The target is a bacterial cupin type-2 domain-containing protein.

Target sequence: MHDNEASATAPLQSFILTLPGPEVPYFPILSPPQSVTMRSGLVTLQMGGSVGEHSTKDNEEILVILEGAGEVEAAGYGRRPVKAGQVVFIPPATVHNVYNTDAAPLRYVFIVARAV

Starting binder sequence: EVKKFTLYGNKGFEYEKGDYRYEFVVKDNEILYVVVLNLKTGKEILVIPDQIEDSEEAKKILEFAEKFLKENGFIKQ

In silico complex, binder last:
């Protein structure tokens, strides 16, 4: 029996993950078929780093800022500071970018879900 | 010259050319991410394939990464 058949008909499973330290630039947390629609990952940006411009497209997105400080730039909103303890919402069809403007690593979890 | 490493169970490859250092990390024969460091400015970009569809710069980085990794046998064609 192979995973294909389980994915088609089996219930999705709950799980707990321990997030890695700041030496890991990107750690995937969740994506289909482990989930129905949601995608999530942990991003760690070093000083001067960014993820580059990209769009949410048909999805909506939140960022949960875990450590450090930086800036989020989003179409129609501008470039605004963020820091640990804050949550950012980015609506569909929004080009955005995340920058680490501080010396310490900027670490955040993104969660993307289909909106349309 | 390509330096090989492992990070959190994934295969990594480091390559320098000109003013740039590339770190390619591969999981299950696919690019998980690429880090491009500008050695002159100290600035870097973290390129995650699932997040790049609207950036021409990131598309070029991924095209280069895919070609480079395939040509060196680090991922399958």
């Amino acid at each position: 029996m192979h995973d294909n058949e389980a994915s088609a008909t089996a219930p999705l499973q709950s799980f707990i993950l321990t997030l890695p330290g700041p030496e890991v630039p990107y750690f995937p947390i969740l994506s289909p078929p482990q989930s129905v629609t949601m995608r999530s990952g942990l991003v760690t940006l070093q000083m001067g780093g960014s993820v580059g411009e990209h769009s949410t497209k048909d999805n909506e997105e939140i960022l949960v800022i875990l450590e450090g400080a930086g800036e989020v730039e989003a179409a129609g909103y501008g470039r605004r500071p963020v820091k640990a303890g804050q949550v950012v919402f980015i609506p569909p069809a929004t080009v955005h970018n995340v920058y680490n403007t501080d010396a310490a690593p900027l670490r955040y979890v993104f969660i993307v879900a289909r909106a349309v | 010259e390509v330096k090989k490493f492992t990070l959190y169970g994934n295969k990594g490859f480091e390559y320098e050319k000109g003013d740039y250092r590339y770190e390619f990390v591969v999981k299950d024969n696919e690019i998980l991410y690429v880090v491009v460091l500008n050695l002159k400015t100290g600035k870097e970009i973290l390129v995650i394939p699932d997040q790049i569809e609207d950036s021409e710069e990131a598309k070029k980085i991924l095209e280069f990464a895919e070609k480079f990794l395939k040509e060196n046998g680090f991922i399958k064609q």

All structures and binding effects described here are computed predictions, and none was measured.

Under the binder mutation L46→F, predicted binding is severely impaired relative to the starting design, which remains the incumbent (the best design so far). L46, on binder strand 5, rests against target P25 and L45 and forms a backbone hydrogen bond with target S50. The mutant has no reliable modelled placement, perhaps because a rigid ring does not fit here.

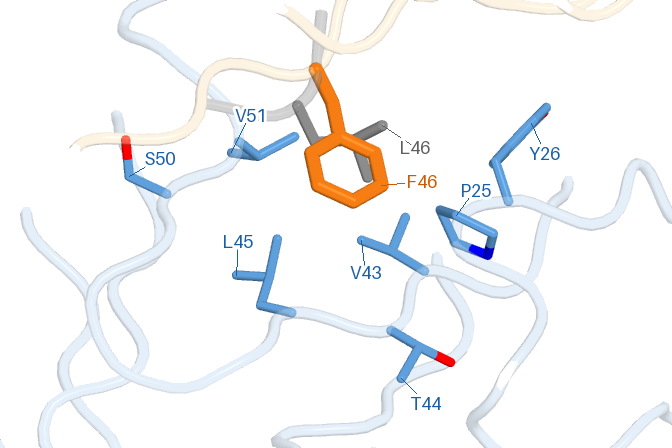
L46→F near target P25, L45 and S50, with the old side chain in gray, the new one in orange and target residues in blue. Dashes in these pictures mark polar contacts in a single prediction; the text counts only contacts that most of the models share.

If L46→W is engineered into the binder, the target is expected to find it a far looser partner. Again the complex cannot be modelled with confidence, consistent with limited room beside target P25 and L45.

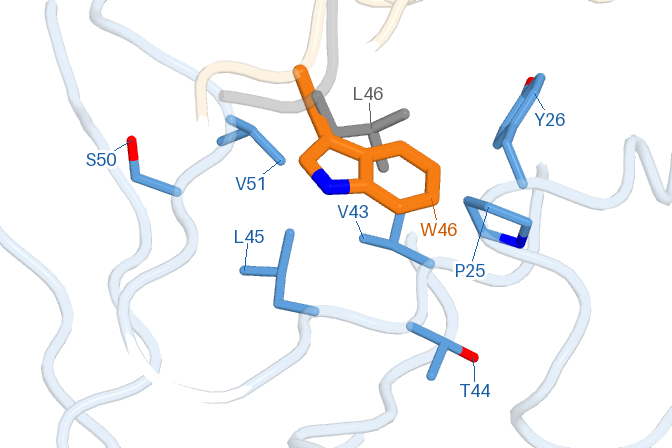
L46→W laid onto the earlier design's pose, near target P25, L45 and S50.

For the L32→Y, G42→M mutant, predicted binding deteriorates sharply. On binder strand 4, L32 touches target Y26 and P28, whereas tyrosine keeps only P28. The methionine on strand 5 merely grazes target M47, and binder Y8 loses target F27. Thinner hydrophobic packing may be the cause, but either mutation could be responsible.

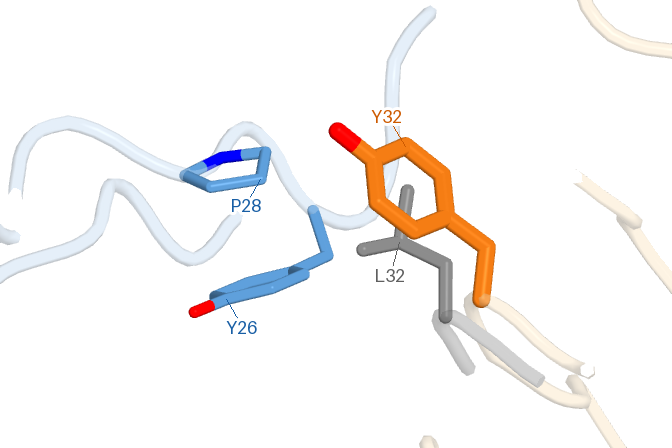
L32→Y beside target Y26 and P28.

Computed scoring places I45→Y below the incumbent. Both side chains at this strand 5 position lie against target V51 and G52, so the contacts do not explain the drop.

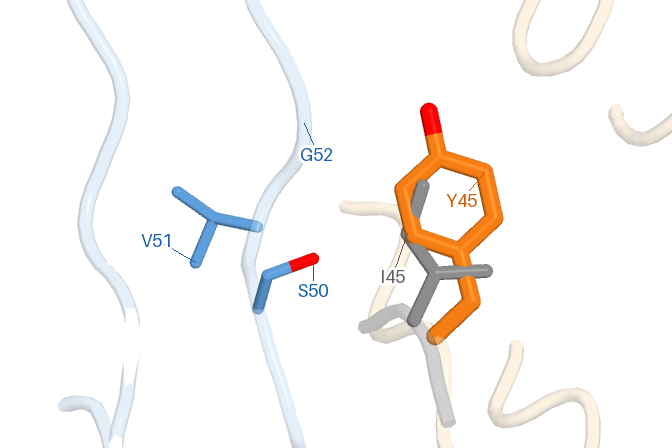
I45→Y beside target S50, V51 and G52.

Consider L46→M, which worsens predicted binding. Methionine keeps leucine's contacts and also reaches target V43, but binder V35 loses target P25. A flexible chain seems to suit this spot better than an aromatic ring, though less well than compact, branched leucine.

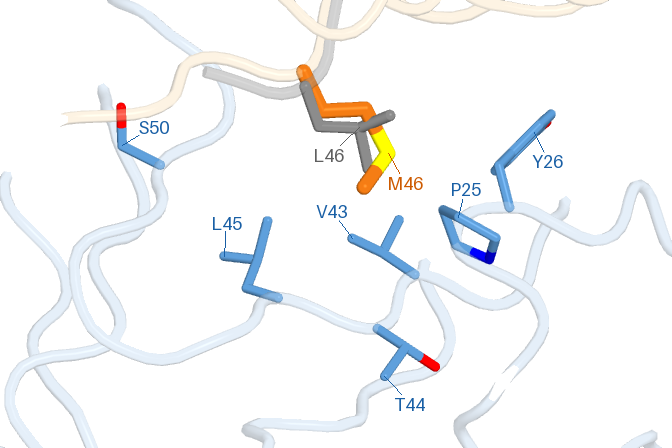
L46→M among target P25, V43, L45 and S50.

Modelled binding is improved under I45→L, and this mutant becomes the incumbent. Leucine keeps target V51 and gives up G52, so added contact is not the reason. Moving the side chain's branch away from the backbone may allow a more comfortable fit.

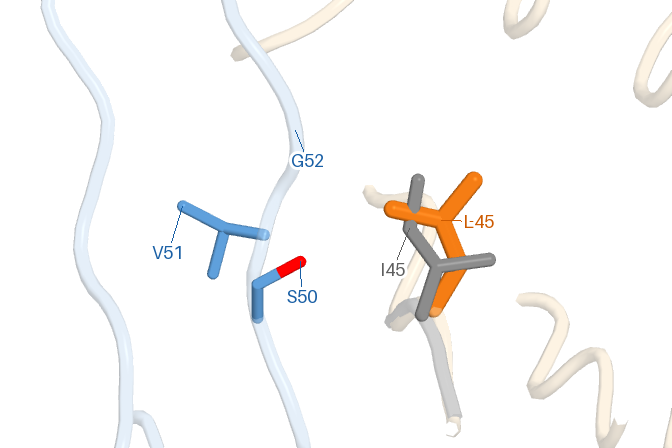
I45→L beside target S50, V51 and G52.

With E44→W, L46→R and Q51→N, the binder is predicted to be a much looser partner. In the incumbent, E44 and L46 both pair with the backbone of target S50, and Q51, in the following loop, touches target F110. The mutant yields no trustworthy placement. A charge in leucine's hydrophobic niche is a plausible culprit, although it is not tested alone.

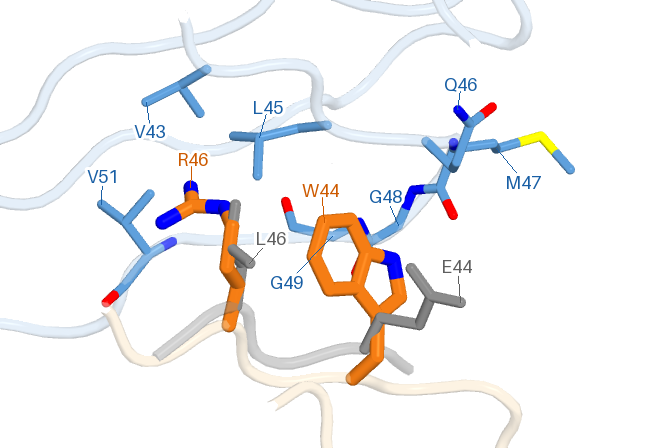
L46→R and E44→W laid onto the earlier design's pose, near target V43, L45, Q46 and G48.

For the Q51→H, S55→N mutant, computed binding improves, making it the new incumbent. Histidine touches target H54 as well as F110. Further along the binder loop, where serine only brushes target E53, asparagine hydrogen-bonds to that residue's backbone. Binder E53 also gains contact with target K57. The ring and the amide could each help anchor the loop, and their contributions cannot be separated.

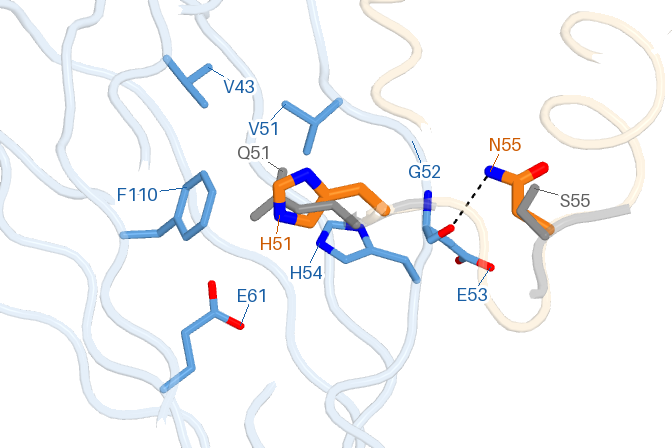
Q51→H and S55→N near target E53, H54 and F110.

The combination of L45→D, H51→N and E53→D scores far below the incumbent in the predictions. D45 trades hydrophobic contact with target V51 for a hydrogen bond to S50, and N51 keeps target H54 but loses F110. The shorter D53 gives up a salt bridge with target K57, meeting H54 and the S55 backbone instead. Binder E44 gains target Q46, but binder Y8 loses target V24 and binder D50 loses its salt bridge with target R39. The new contacts apparently cannot offset these losses.

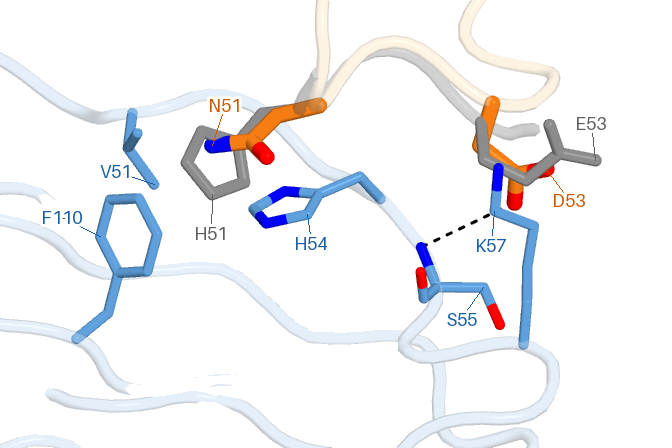
E53→D and H51→N near target H54, S55, K57 and F110.

Take Y33→K, V35→I and D54→N, which together greatly weaken predicted binding. On strand 4 of the incumbent, Y33 covers target P25 and Y26, and V35 also meets P25, while loop residue D54 hardly reaches target S55 and V95. The mutant's position on the target is uncertain. Replacing a ring with a charge on this hydrophobic patch may be costly, but the other mutations could contribute.

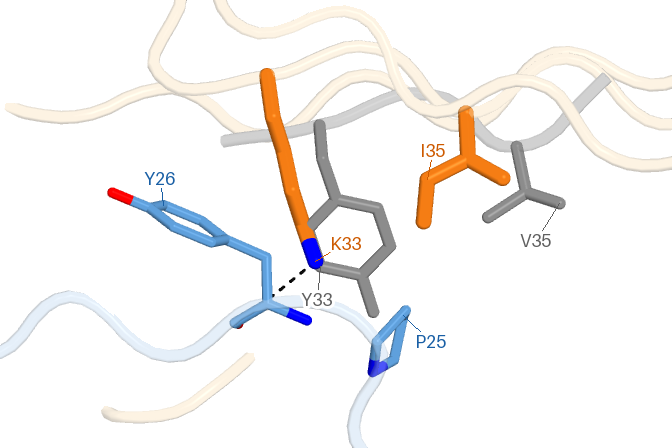
Y33→K and V35→I beside target P25 and Y26.

Under Y8→W, E44→D and L45→A, computed binding is heavily impaired. In its binder loop, W8 retains tyrosine's contacts with target P20, V24 and F27. D44, however, loses the backbone bond to target S50, A45 falls short of target V51, and the bridge from binder D50 to target R39 disappears. This suggests that the damage lies mainly along strand 5.

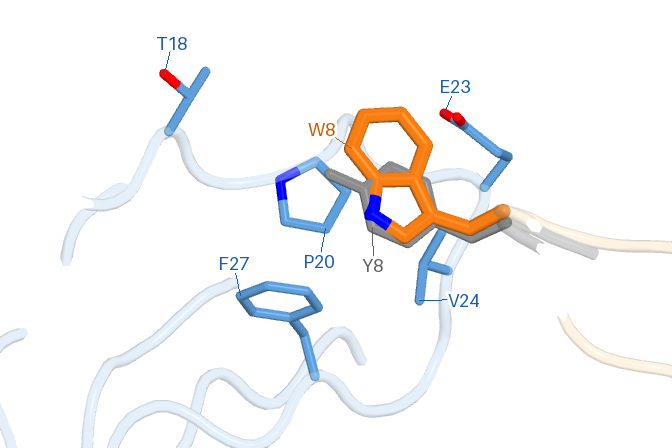
Y8→W beside target P20, V24 and F27.

If Y33→K and L45→N are introduced, the target is expected to find the binder a far looser partner. No dependable complex emerges. Both mutations put polar groups against hydrophobic surface, at target P25 and Y26 for the first and V51 for the second, so either may be to blame.

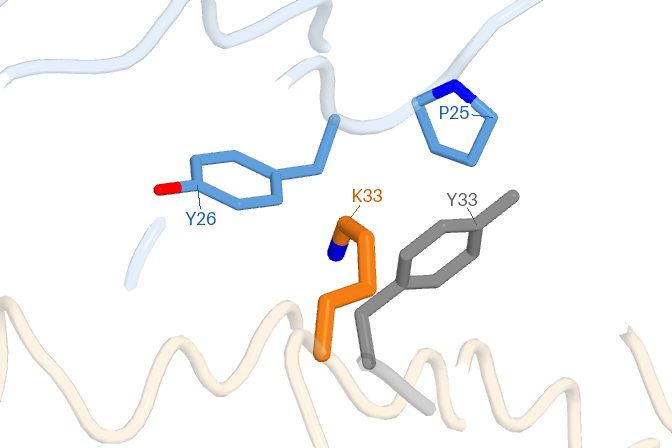
Y33→K beside target P25 and Y26.

For the H51→Y mutant, predicted binding persists about unchanged, and the incumbent stays. Tyrosine keeps target H54 and F110 and adds a hydrogen bond to target E61. Binder I52 and D54 settle against target H54, and D54 bonds to the target S55 backbone. Losing the bridge from binder D50 to target R39 may cancel these gains.

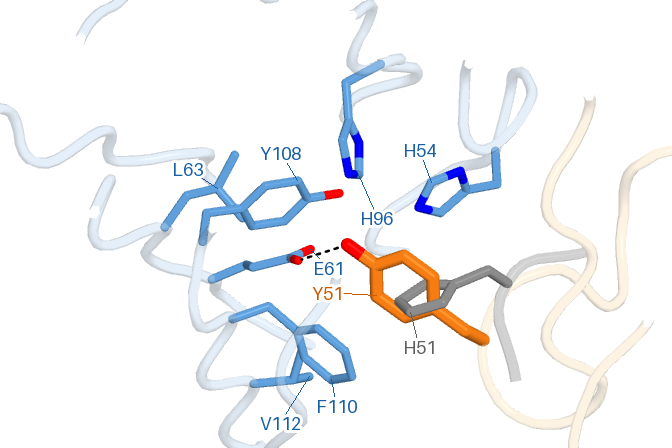
H51→Y among target H54, E61 and F110.

Computed scoring puts the L45→K, H51→Q, N55→S mutant far below the incumbent. K45 loses target V51, Q51 keeps target F110 but not H54, and S55 lacks the bond to the target E53 backbone. Binder D54 gains a salt bridge with target K57, while binder E53 loses its packing against K57 and binder D50 its bridge to target R39. The two loop mutations undo an earlier gain, and lysine probably adds to the cost.

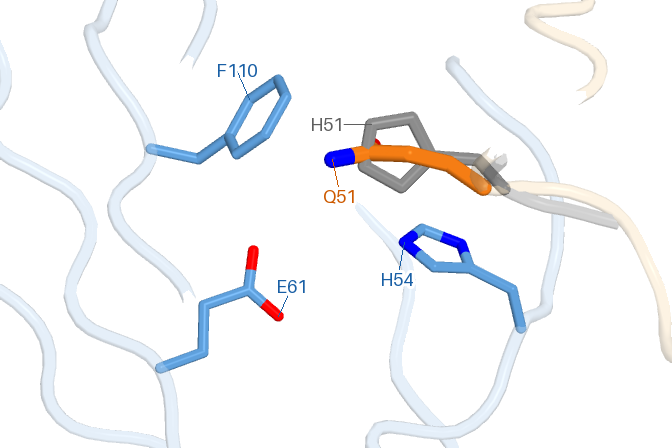
H51→Q near target H54, E61 and F110.

Consider L45→W, which leaves modelled binding much as it is and does not displace the incumbent. Tryptophan covers target V51 and G52 and hydrogen-bonds to the V51 backbone, but the bridge from binder D50 to target R39 is lost. There appears to be room for a large ring, so size alone is unlikely to explain tyrosine's result here.

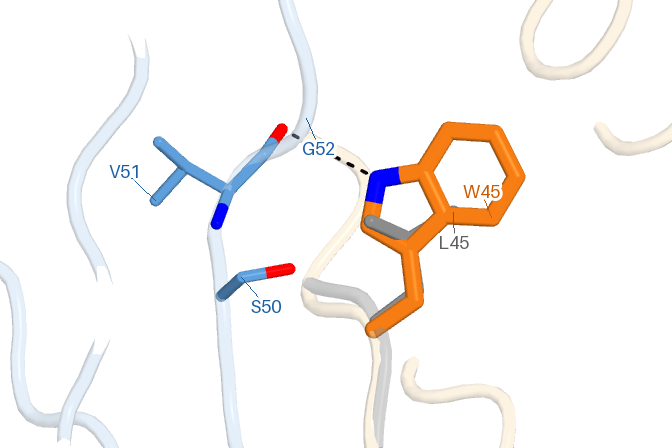
L45→W beside target S50, V51 and G52.

Predicted binding is improved under E44→W, H51→N and I52→T, and the mutant becomes the incumbent. Where glutamate offers only a backbone bond to target S50, W44 keeps that bond, adds hydrogen bonds to the target M47 and G48 backbones, and spreads over target L45, Q46, G48 and G49. N51 retains target H54 but loses F110, and T52 gives up isoleucine's faint contact with H54. Binder L46 gains target Y26, and binder D54 gains target H54 and the S55 backbone, while binder E53 loses packing against target K57 but keeps the salt bridge. Tryptophan's broad footprint is the likeliest benefit, though no mutant isolates it.

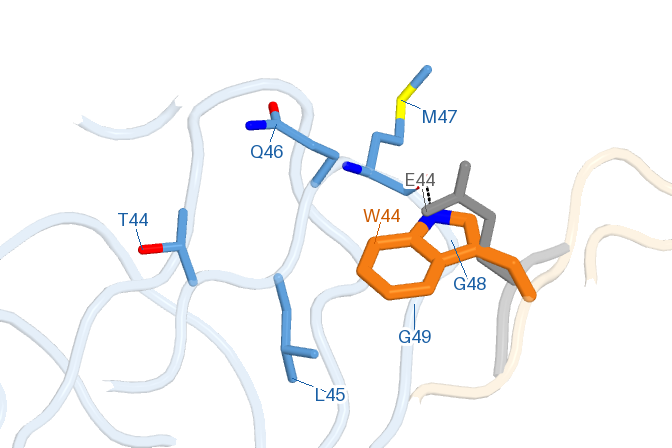
E44→W against target L45, Q46, M47, G48 and G49.

This last mutant is the best design overall, with a confidently modelled interface and far better predicted binding than the start. It carries E44→W, I45→L, Q51→N, I52→T and S55→N.

Final binder sequence: EVKKFTLYGNKGFEYEKGDYRYEFVVKDNEILYVVVLNLKTGKWLLVIPDNTEDNEEAKKILEFAEKFLKENGFIKQ

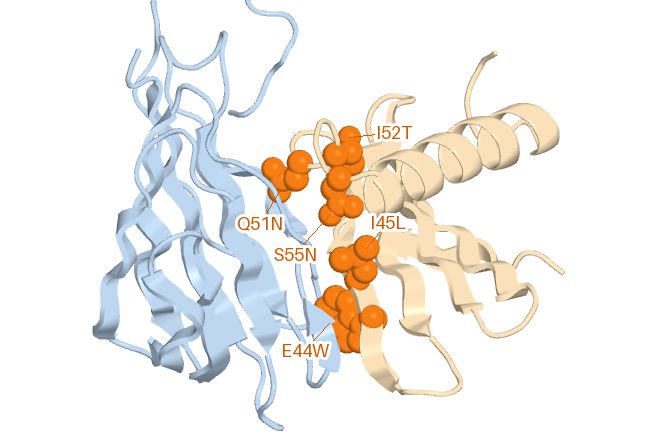
The whole final complex, with the target in pale blue, the binder in pale orange and side chains that differ from the start as orange spheres.

The predictions favor a binder whose strand 5 pairs with the target backbone at G48 and S50. Along it, they prefer leucine at position 46, over aromatics or methionine, and leucine at 45, where tryptophan does about as well. Every mutant with a charged, small polar or alanine residue at 45 fares much worse, though always alongside other mutations. Tryptophan at 44 appears useful when L46 is kept.

The best design also covers the target's P20 to P28 stretch with hydrophobic and aromatic binder residues: L7, Y8, L32, Y33, V35 and I48. Mutants with tyrosine at 32 or lysine at 33 do poorly, again in combination. The binder loop is more polar, with D50 and E53 facing target R39 and K57, and D54 and N55 bonding to the target backbone. Position 51 seems to accept histidine, tyrosine or asparagine against target H54. Extra contacts alone do not ensure a predicted gain, particularly when existing packing or salt bridges are lost in exchange.